A nanobody against a Streptomonospora YcxB-like protein

The starting design is a 125-residue nanobody that rests its three CDR loops and part of its framework against a helix and a neighbouring loop and strand of its target, a YcxB-like domain-containing protein from Streptomonospora. Every structure and every shift in binding described here is a prediction rather than a measurement.

Target: MAWSAQEDGRQYEDAYRLQEIVGRRWLVMWGPASRRFWGFHRGPVLMAPLAAPTAPQLRDAITEAERWLPPSPH

Starting design: QVQLQESGGGLVQAGGSLRLSCAASGHTFSINTMGWFRQAPGKEREFVGAIILSGGETSYADSVKDRFTISRDNAKNTVYLEMNNLKPEDTAVYYCAAFRLYGADSPGSGARTYWGQGTQVTVSS

Folding the sequences together gives this model.
Amino acid sequence: MAWSAQEDGRQYEDAYRLQEIVGRRWLVMWGPASRRFWGFHRGPVLMAPLAAPTAPQLRDAITEAERWLPPSPH
Amino acid sequence: QVQLQESGGGLVQAGGSLRLSCAASGHTFSINTMGWFRQAPGKEREFVGAIILSGGETSYADSVKDRFTISRDNAKNTVYLEMNNLKPEDTAVYYCAAFRLYGADSPGSGARTYWGQGTQVTVSS
């Protein structure tokens, strides 16, 4: 079945809102082919991409992952 | 569930070295990262360092960088913390931790940090 912006409108909005919450340290996107929300860490420390079926689950994953990142230097 | 067992803690003189070990068992399939945190009395638990299991890349807190090294064995289920040039401010309970992206027990328990019981490291001056 083909997807469309109308069919996935909520998922794209959820990704946008989550992007606002997590700020510039993460790239958040909805993957229409994979049917998953993705989080990519943008910092100097590499981290494997995070994926989750729902935006709240990805948000929880990002929150947990940030405990593993060193604080930003001044 | 993931179970973590630390070993190797103890008392050491300032300037000395110590090696901690952590073995992971249980549902280890989706562990993304393993590493070490520490907690001194009256302080919050703080990040020490981690290793990404897929690629072996490491990261460290600035306070331990160049003194501590994290490595793993070929089986990927055991990690080590080599601590060199130890200072009294390194005195803490050291906790092994594992970051698992997905739980086997429910969809709602996806990303989670599992903790060991901790091992005491005491550095005397």

Numbering runs sequentially along each chain, not by an antibody scheme. The target's helical Trp68 is surrounded by binder Thr33, Phe37, Phe47, Ala50, Ala97, Phe99 and Thr113, while CDR2 lies along the target loop from Val45 to Met47. Each mutant is made from the incumbent, the best design so far, and compared with it.

E57Q+S109G comes out ahead in the prediction and becomes the incumbent. In CDR2, Glu57 lay against target Leu46, whereas the uncharged Gln57 only grazes target Pro44, Val45 and Leu46. Position 109 in CDR3 has no lasting contact before or after. The contacts do not explain the gain or show which change supplies it.

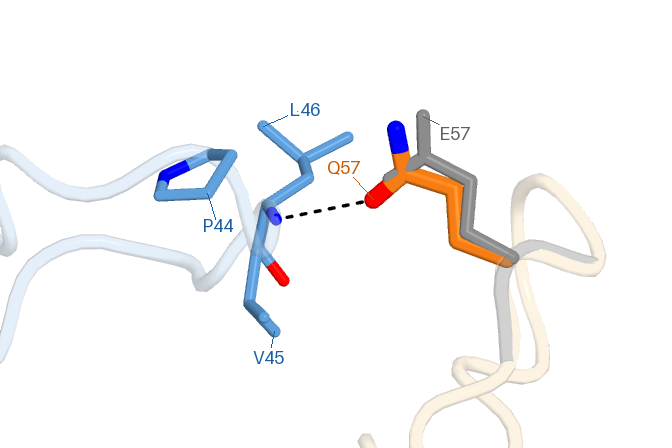
E57Q near target Pro44, Val45 and Leu46, with the old binder overlaid on the new pose, the old side chain gray, the new one orange and target residues blue. Each close-up shows one of several predicted models, with close polar atoms joined by dashes; only those that persist from model to model count as bonds in the text.

M34L+F99Y finishes about level, so the incumbent stays. Position 34 in CDR1 just brushes target Trp68 either way. In CDR3, Tyr99 keeps the phenylalanine's contacts with target Glu64, Ala65 and Trp68 and adds Met47, but binder Leu101 loses target Leu50. The gain and loss may cancel.

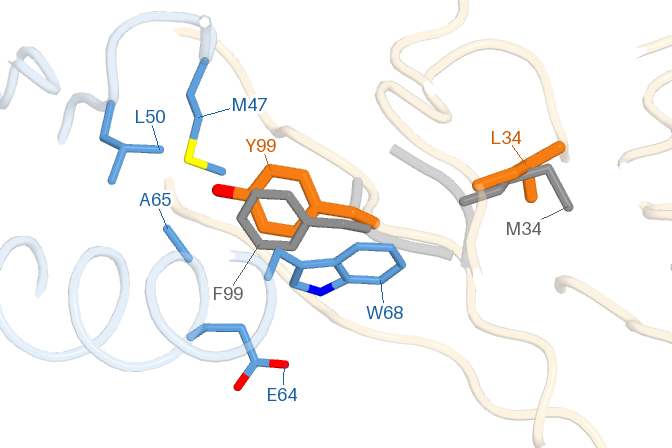
M34L+F99Y with target Met47, Leu50, Glu64, Ala65 and Trp68.

S54A+L101R falls far behind in the prediction. Ser54 in CDR2 had no stable contact, while Leu101 in CDR3 sat against target Ala48 and Leu50. The mutant cannot be placed reliably. A charge on that nonpolar patch is a plausible cause, though the two changes are not separated.

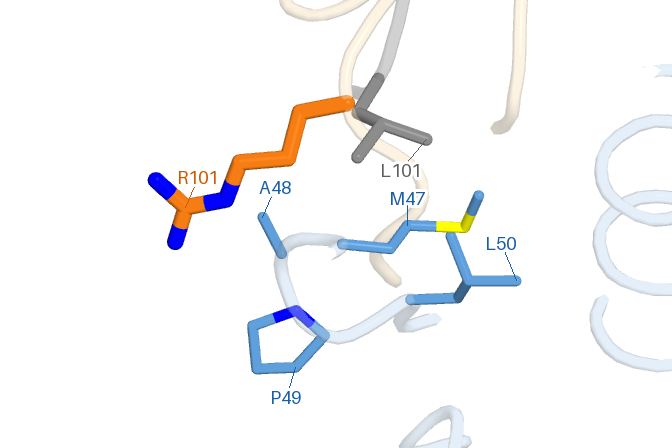
L101R overlaid on the incumbent's pose, beside target Met47 through Leu50.

R112I also comes out far behind. Arg112 in CDR3 only skimmed target Glu64, and the mutant has no dependable pose, so contacts say little about a loss this large. The arginine may offer longer-range charge attraction or help shape its own loop.

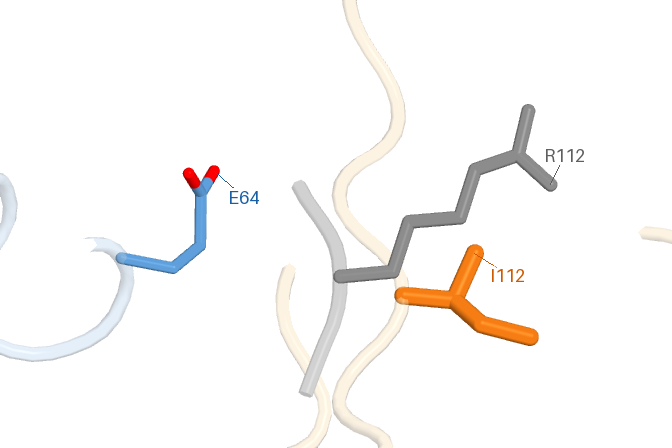
R112I overlaid on the incumbent's pose, near target Glu64.

With T113V, the design drops behind the incumbent. Thr113 in CDR3 packed against target Glu64 and Trp68, hydrogen bonded to both, and made a further bond from its backbone to Glu64. Valine is similar in shape but lacks the hydroxyl, which suggests that the side-chain bonds matter, although the mutant's placement is uncertain.

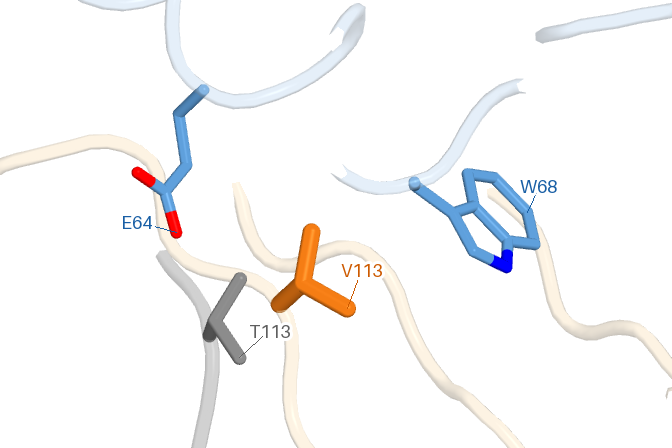
T113V with target Glu64 and Trp68.

A97W lands far behind in the prediction. Ala97, at the base of CDR3, put its methyl group against target Trp68. No trustworthy pose emerges for the mutant, probably because the new indole needs the space that the target's tryptophan occupies.

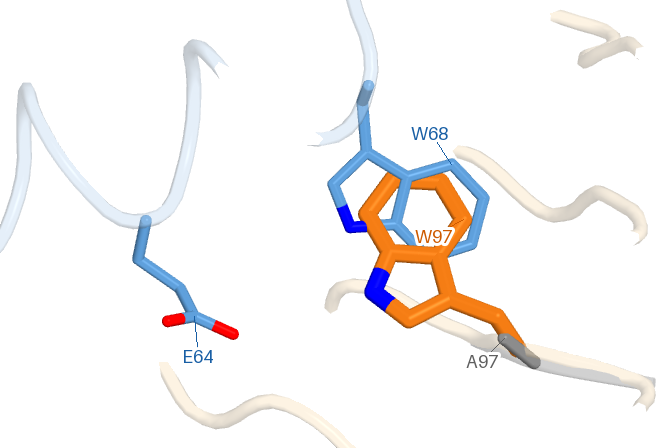
A97W overlaid on the incumbent's pose, with target Glu64 and Trp68.

S54L leaves the prediction essentially unchanged and is not kept. Neither serine nor leucine at this CDR2 position holds a contact with the target, so the added nonpolar surface apparently has nothing to bury against.

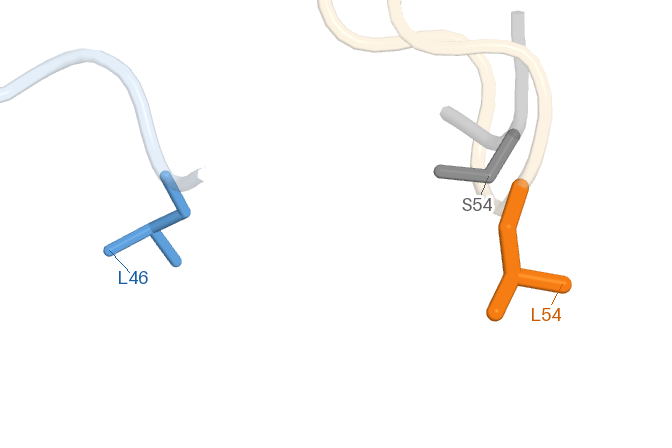
S54L near target Leu46.

A50L+F99G puts the design far behind, with no reliable pose. Ala50 in CDR2 touched target Trp68, and binder Phe99 covered target Glu64, Ala65 and Trp68. Leucine may crowd one side of the tryptophan's pocket while glycine removes another wall, and either could account for the loss.

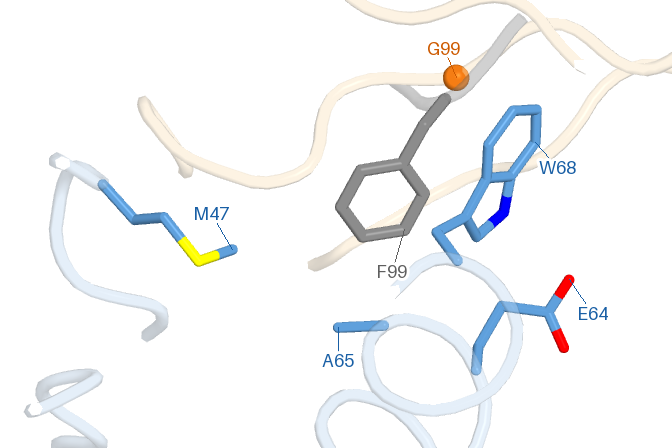
F99G with target Met47, Glu64, Ala65 and Trp68.

A111P comes out behind. Alanine and proline at this CDR3 position both rest on target Ala61, so the contacts offer no explanation. Proline restricts the backbone and removes its amide hydrogen, which may suit this loop poorly.

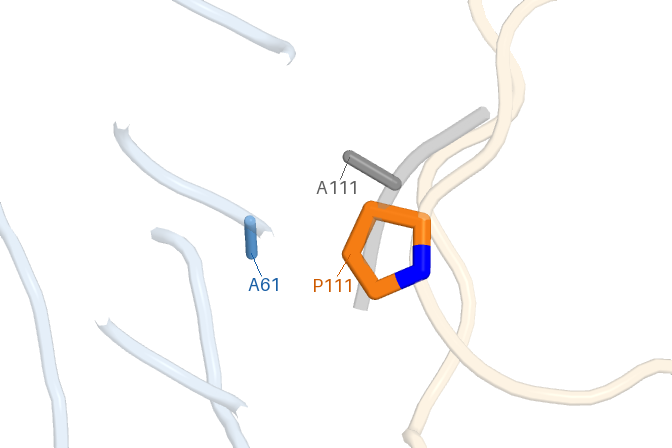
A111P with target Ala61.

A104M+T113S trails the incumbent in the prediction. In CDR3, Ala104 touched target Trp38 and bonded through its backbone to target Arg36. Met104 keeps Trp38 and reaches target Ser34 but loses that bond. Binder Ser113 retains the side-chain bonds to target Glu64 and Trp68, yet gives up the backbone bond to Glu64 and the packing against Trp68. Either set of losses could be responsible.

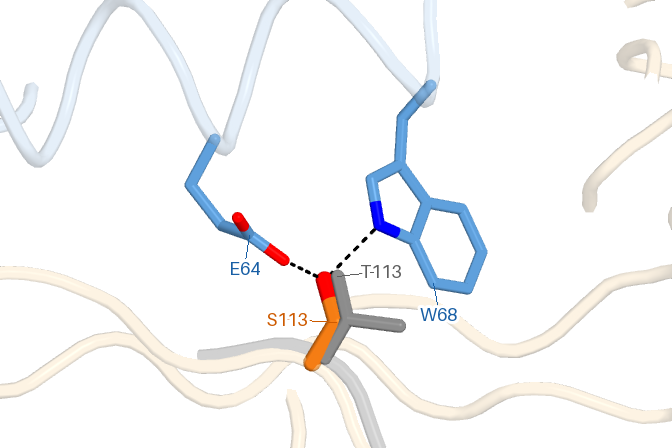
T113S with target Glu64 and Trp68.

L101I moves ahead in the prediction and is carried forward. Like leucine, isoleucine contacts target Ala48 and Leu50, and it also reaches Met47. Binder Asn32 gains a hydrogen bond to the backbone of target Ala48, while binder Ala111 leaves target Ala61 and Thr113 loses its backbone bond to target Glu64. Branching closer to the backbone seems to fit this nonpolar stretch better.

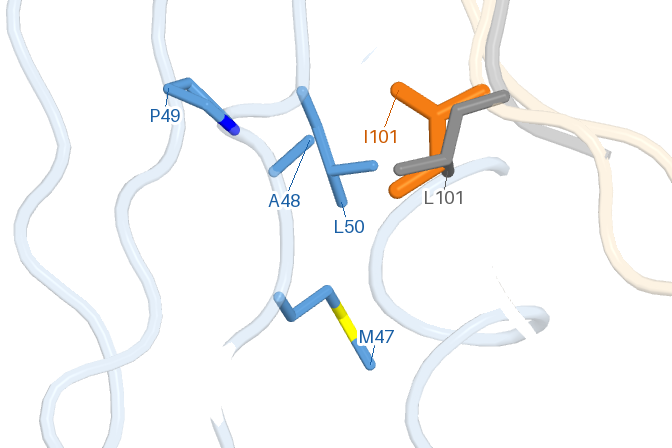
L101I with target Met47, Ala48, Pro49 and Leu50.

N32I comes out behind the new incumbent. Isoleucine in CDR1 cannot replace the asparagine's bond to the backbone of target Ala48 and only grazes that residue. Binder Ile52 loses target Val45, and binder Phe99 and Ile101 lose target Met47, although Thr113 regains its backbone bond to target Glu64. The amide probably helps hold the target loop close.

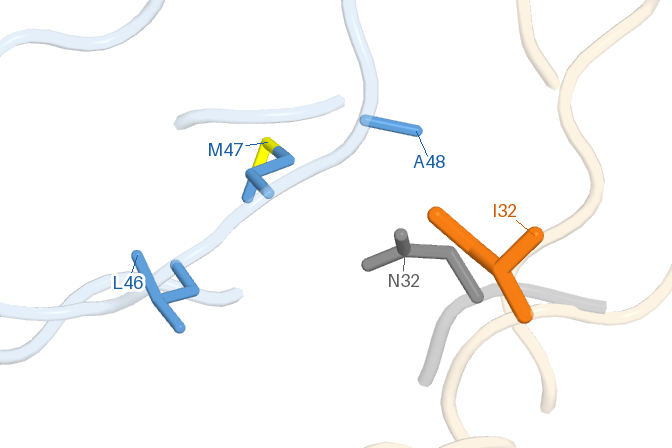
N32I with target Leu46, Met47 and Ala48.

T33S+D105S pulls ahead in the prediction and takes over as incumbent. Ser33 in CDR1 meets target Trp68 as threonine did, and position 105 in CDR3 has no persistent contact in either form. Framework Phe47 gains target Leu69, while binder Ile52 loses target Val45 and binder Phe99 and Ile101 lose target Met47. A roomier pocket or the removal of a negative charge might help, but the contacts do not settle it.

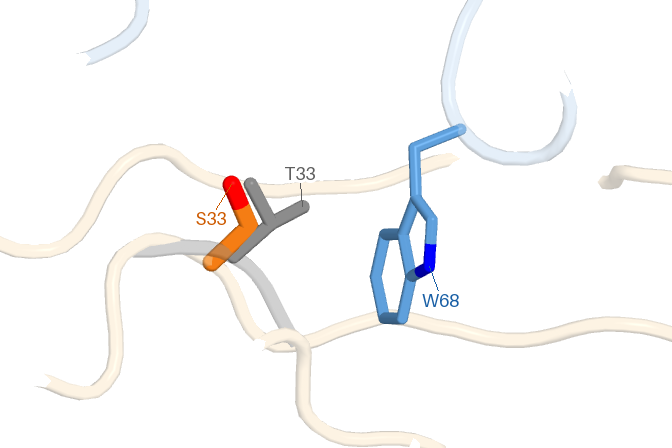
T33S with target Trp68.

M34F roughly ties with the incumbent and is dropped. Like methionine, phenylalanine scarcely reaches target Trp68. Target Met47 regains contact with binder Phe99 and Ile101 and loses it with Asn32, an exchange with no evident net effect.

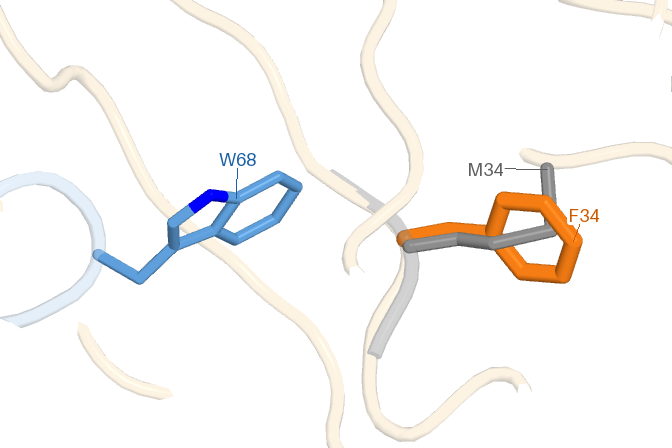
M34F with target Trp68.

F99Y+G109P ends up far behind and cannot be positioned with confidence. Binder Phe99 lay on target Glu64, Ala65 and Trp68, and Gly109 lightly touched target Ala51, Ala52 and Pro53. Tyr99 was tolerated earlier alongside M34L, so suspicion falls on proline distorting CDR3, though no mutant tests it alone.

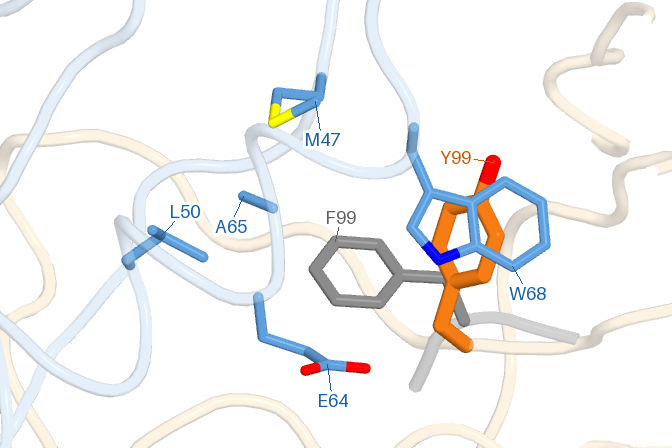
F99Y overlaid on the incumbent's pose, with target Met47, Leu50, Glu64, Ala65 and Trp68.

Q57R+G103S comes out far behind in the prediction, again without a dependable pose. In the incumbent, Gln57 hydrogen bonds to the backbone of target Pro44 and Leu46 and lies against Val45, while Gly103 in CDR3 brushes target Ala51. Arginine may be too long to keep those bonds, or serine may disturb a turn that needs glycine.

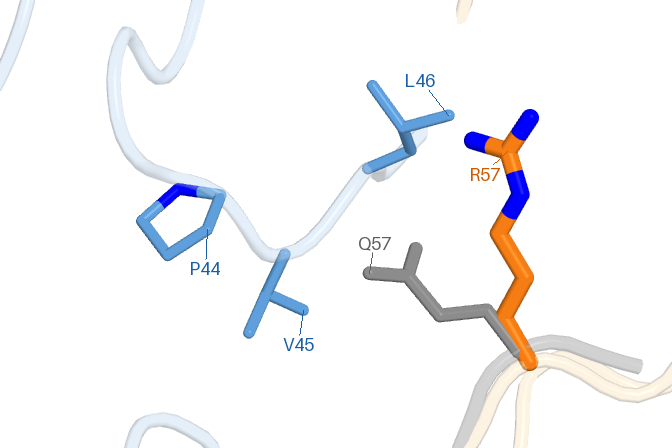
Q57R overlaid on the incumbent's pose, with target Pro44, Val45 and Leu46.

The best design overall carries T33S+E57Q+L101I+D105S+S109G. It comes out far ahead of the start in the prediction, with a confidently modelled interface.

Final design: QVQLQESGGGLVQAGGSLRLSCAASGHTFSINSMGWFRQAPGKEREFVGAIILSGGQTSYADSVKDRFTISRDNAKNTVYLEMNNLKPEDTAVYYCAAFRIYGASSPGGGARTYWGQGTQVTVSS

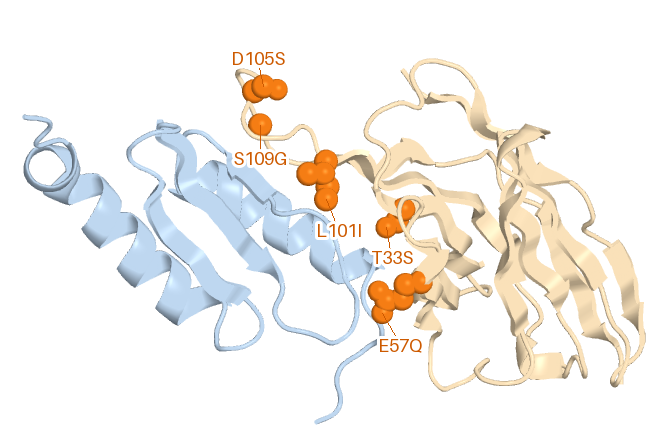
The final complex, with the target pale blue, the binder pale orange and side chains that differ from the start as orange spheres.

The predictions favor a binder that encloses target Trp68, using aromatic rings at binder positions 37, 47 and 99 and small side chains at 33, 50 and 97. Threonine is preferred at 113, where it both packs against Trp68 and hydrogen bonds to it and to target Glu64. Along the target stretch from Pro44 to Leu50, the favored design covers nonpolar side chains with Ile52 and Ile101 and meets the backbone with the amides of Asn32 and Gln57. CDR3 adds backbone bonds from Ala104 and Ser106 to target Arg36 and from Gly110 to target Ala51.

The predictions argue against bulk at binder position 97 and against nonpolar replacements for Asn32, Arg112 or Thr113, as well as proline at 111. Paired changes cast less certain doubt on leucine at 50, glycine at 99, arginine at 57 or 101, serine at 103 or 113, methionine at 104 and proline at 109. The nonpolar replacements tried alone at 34 and 54 are tolerated but bring no predicted gain.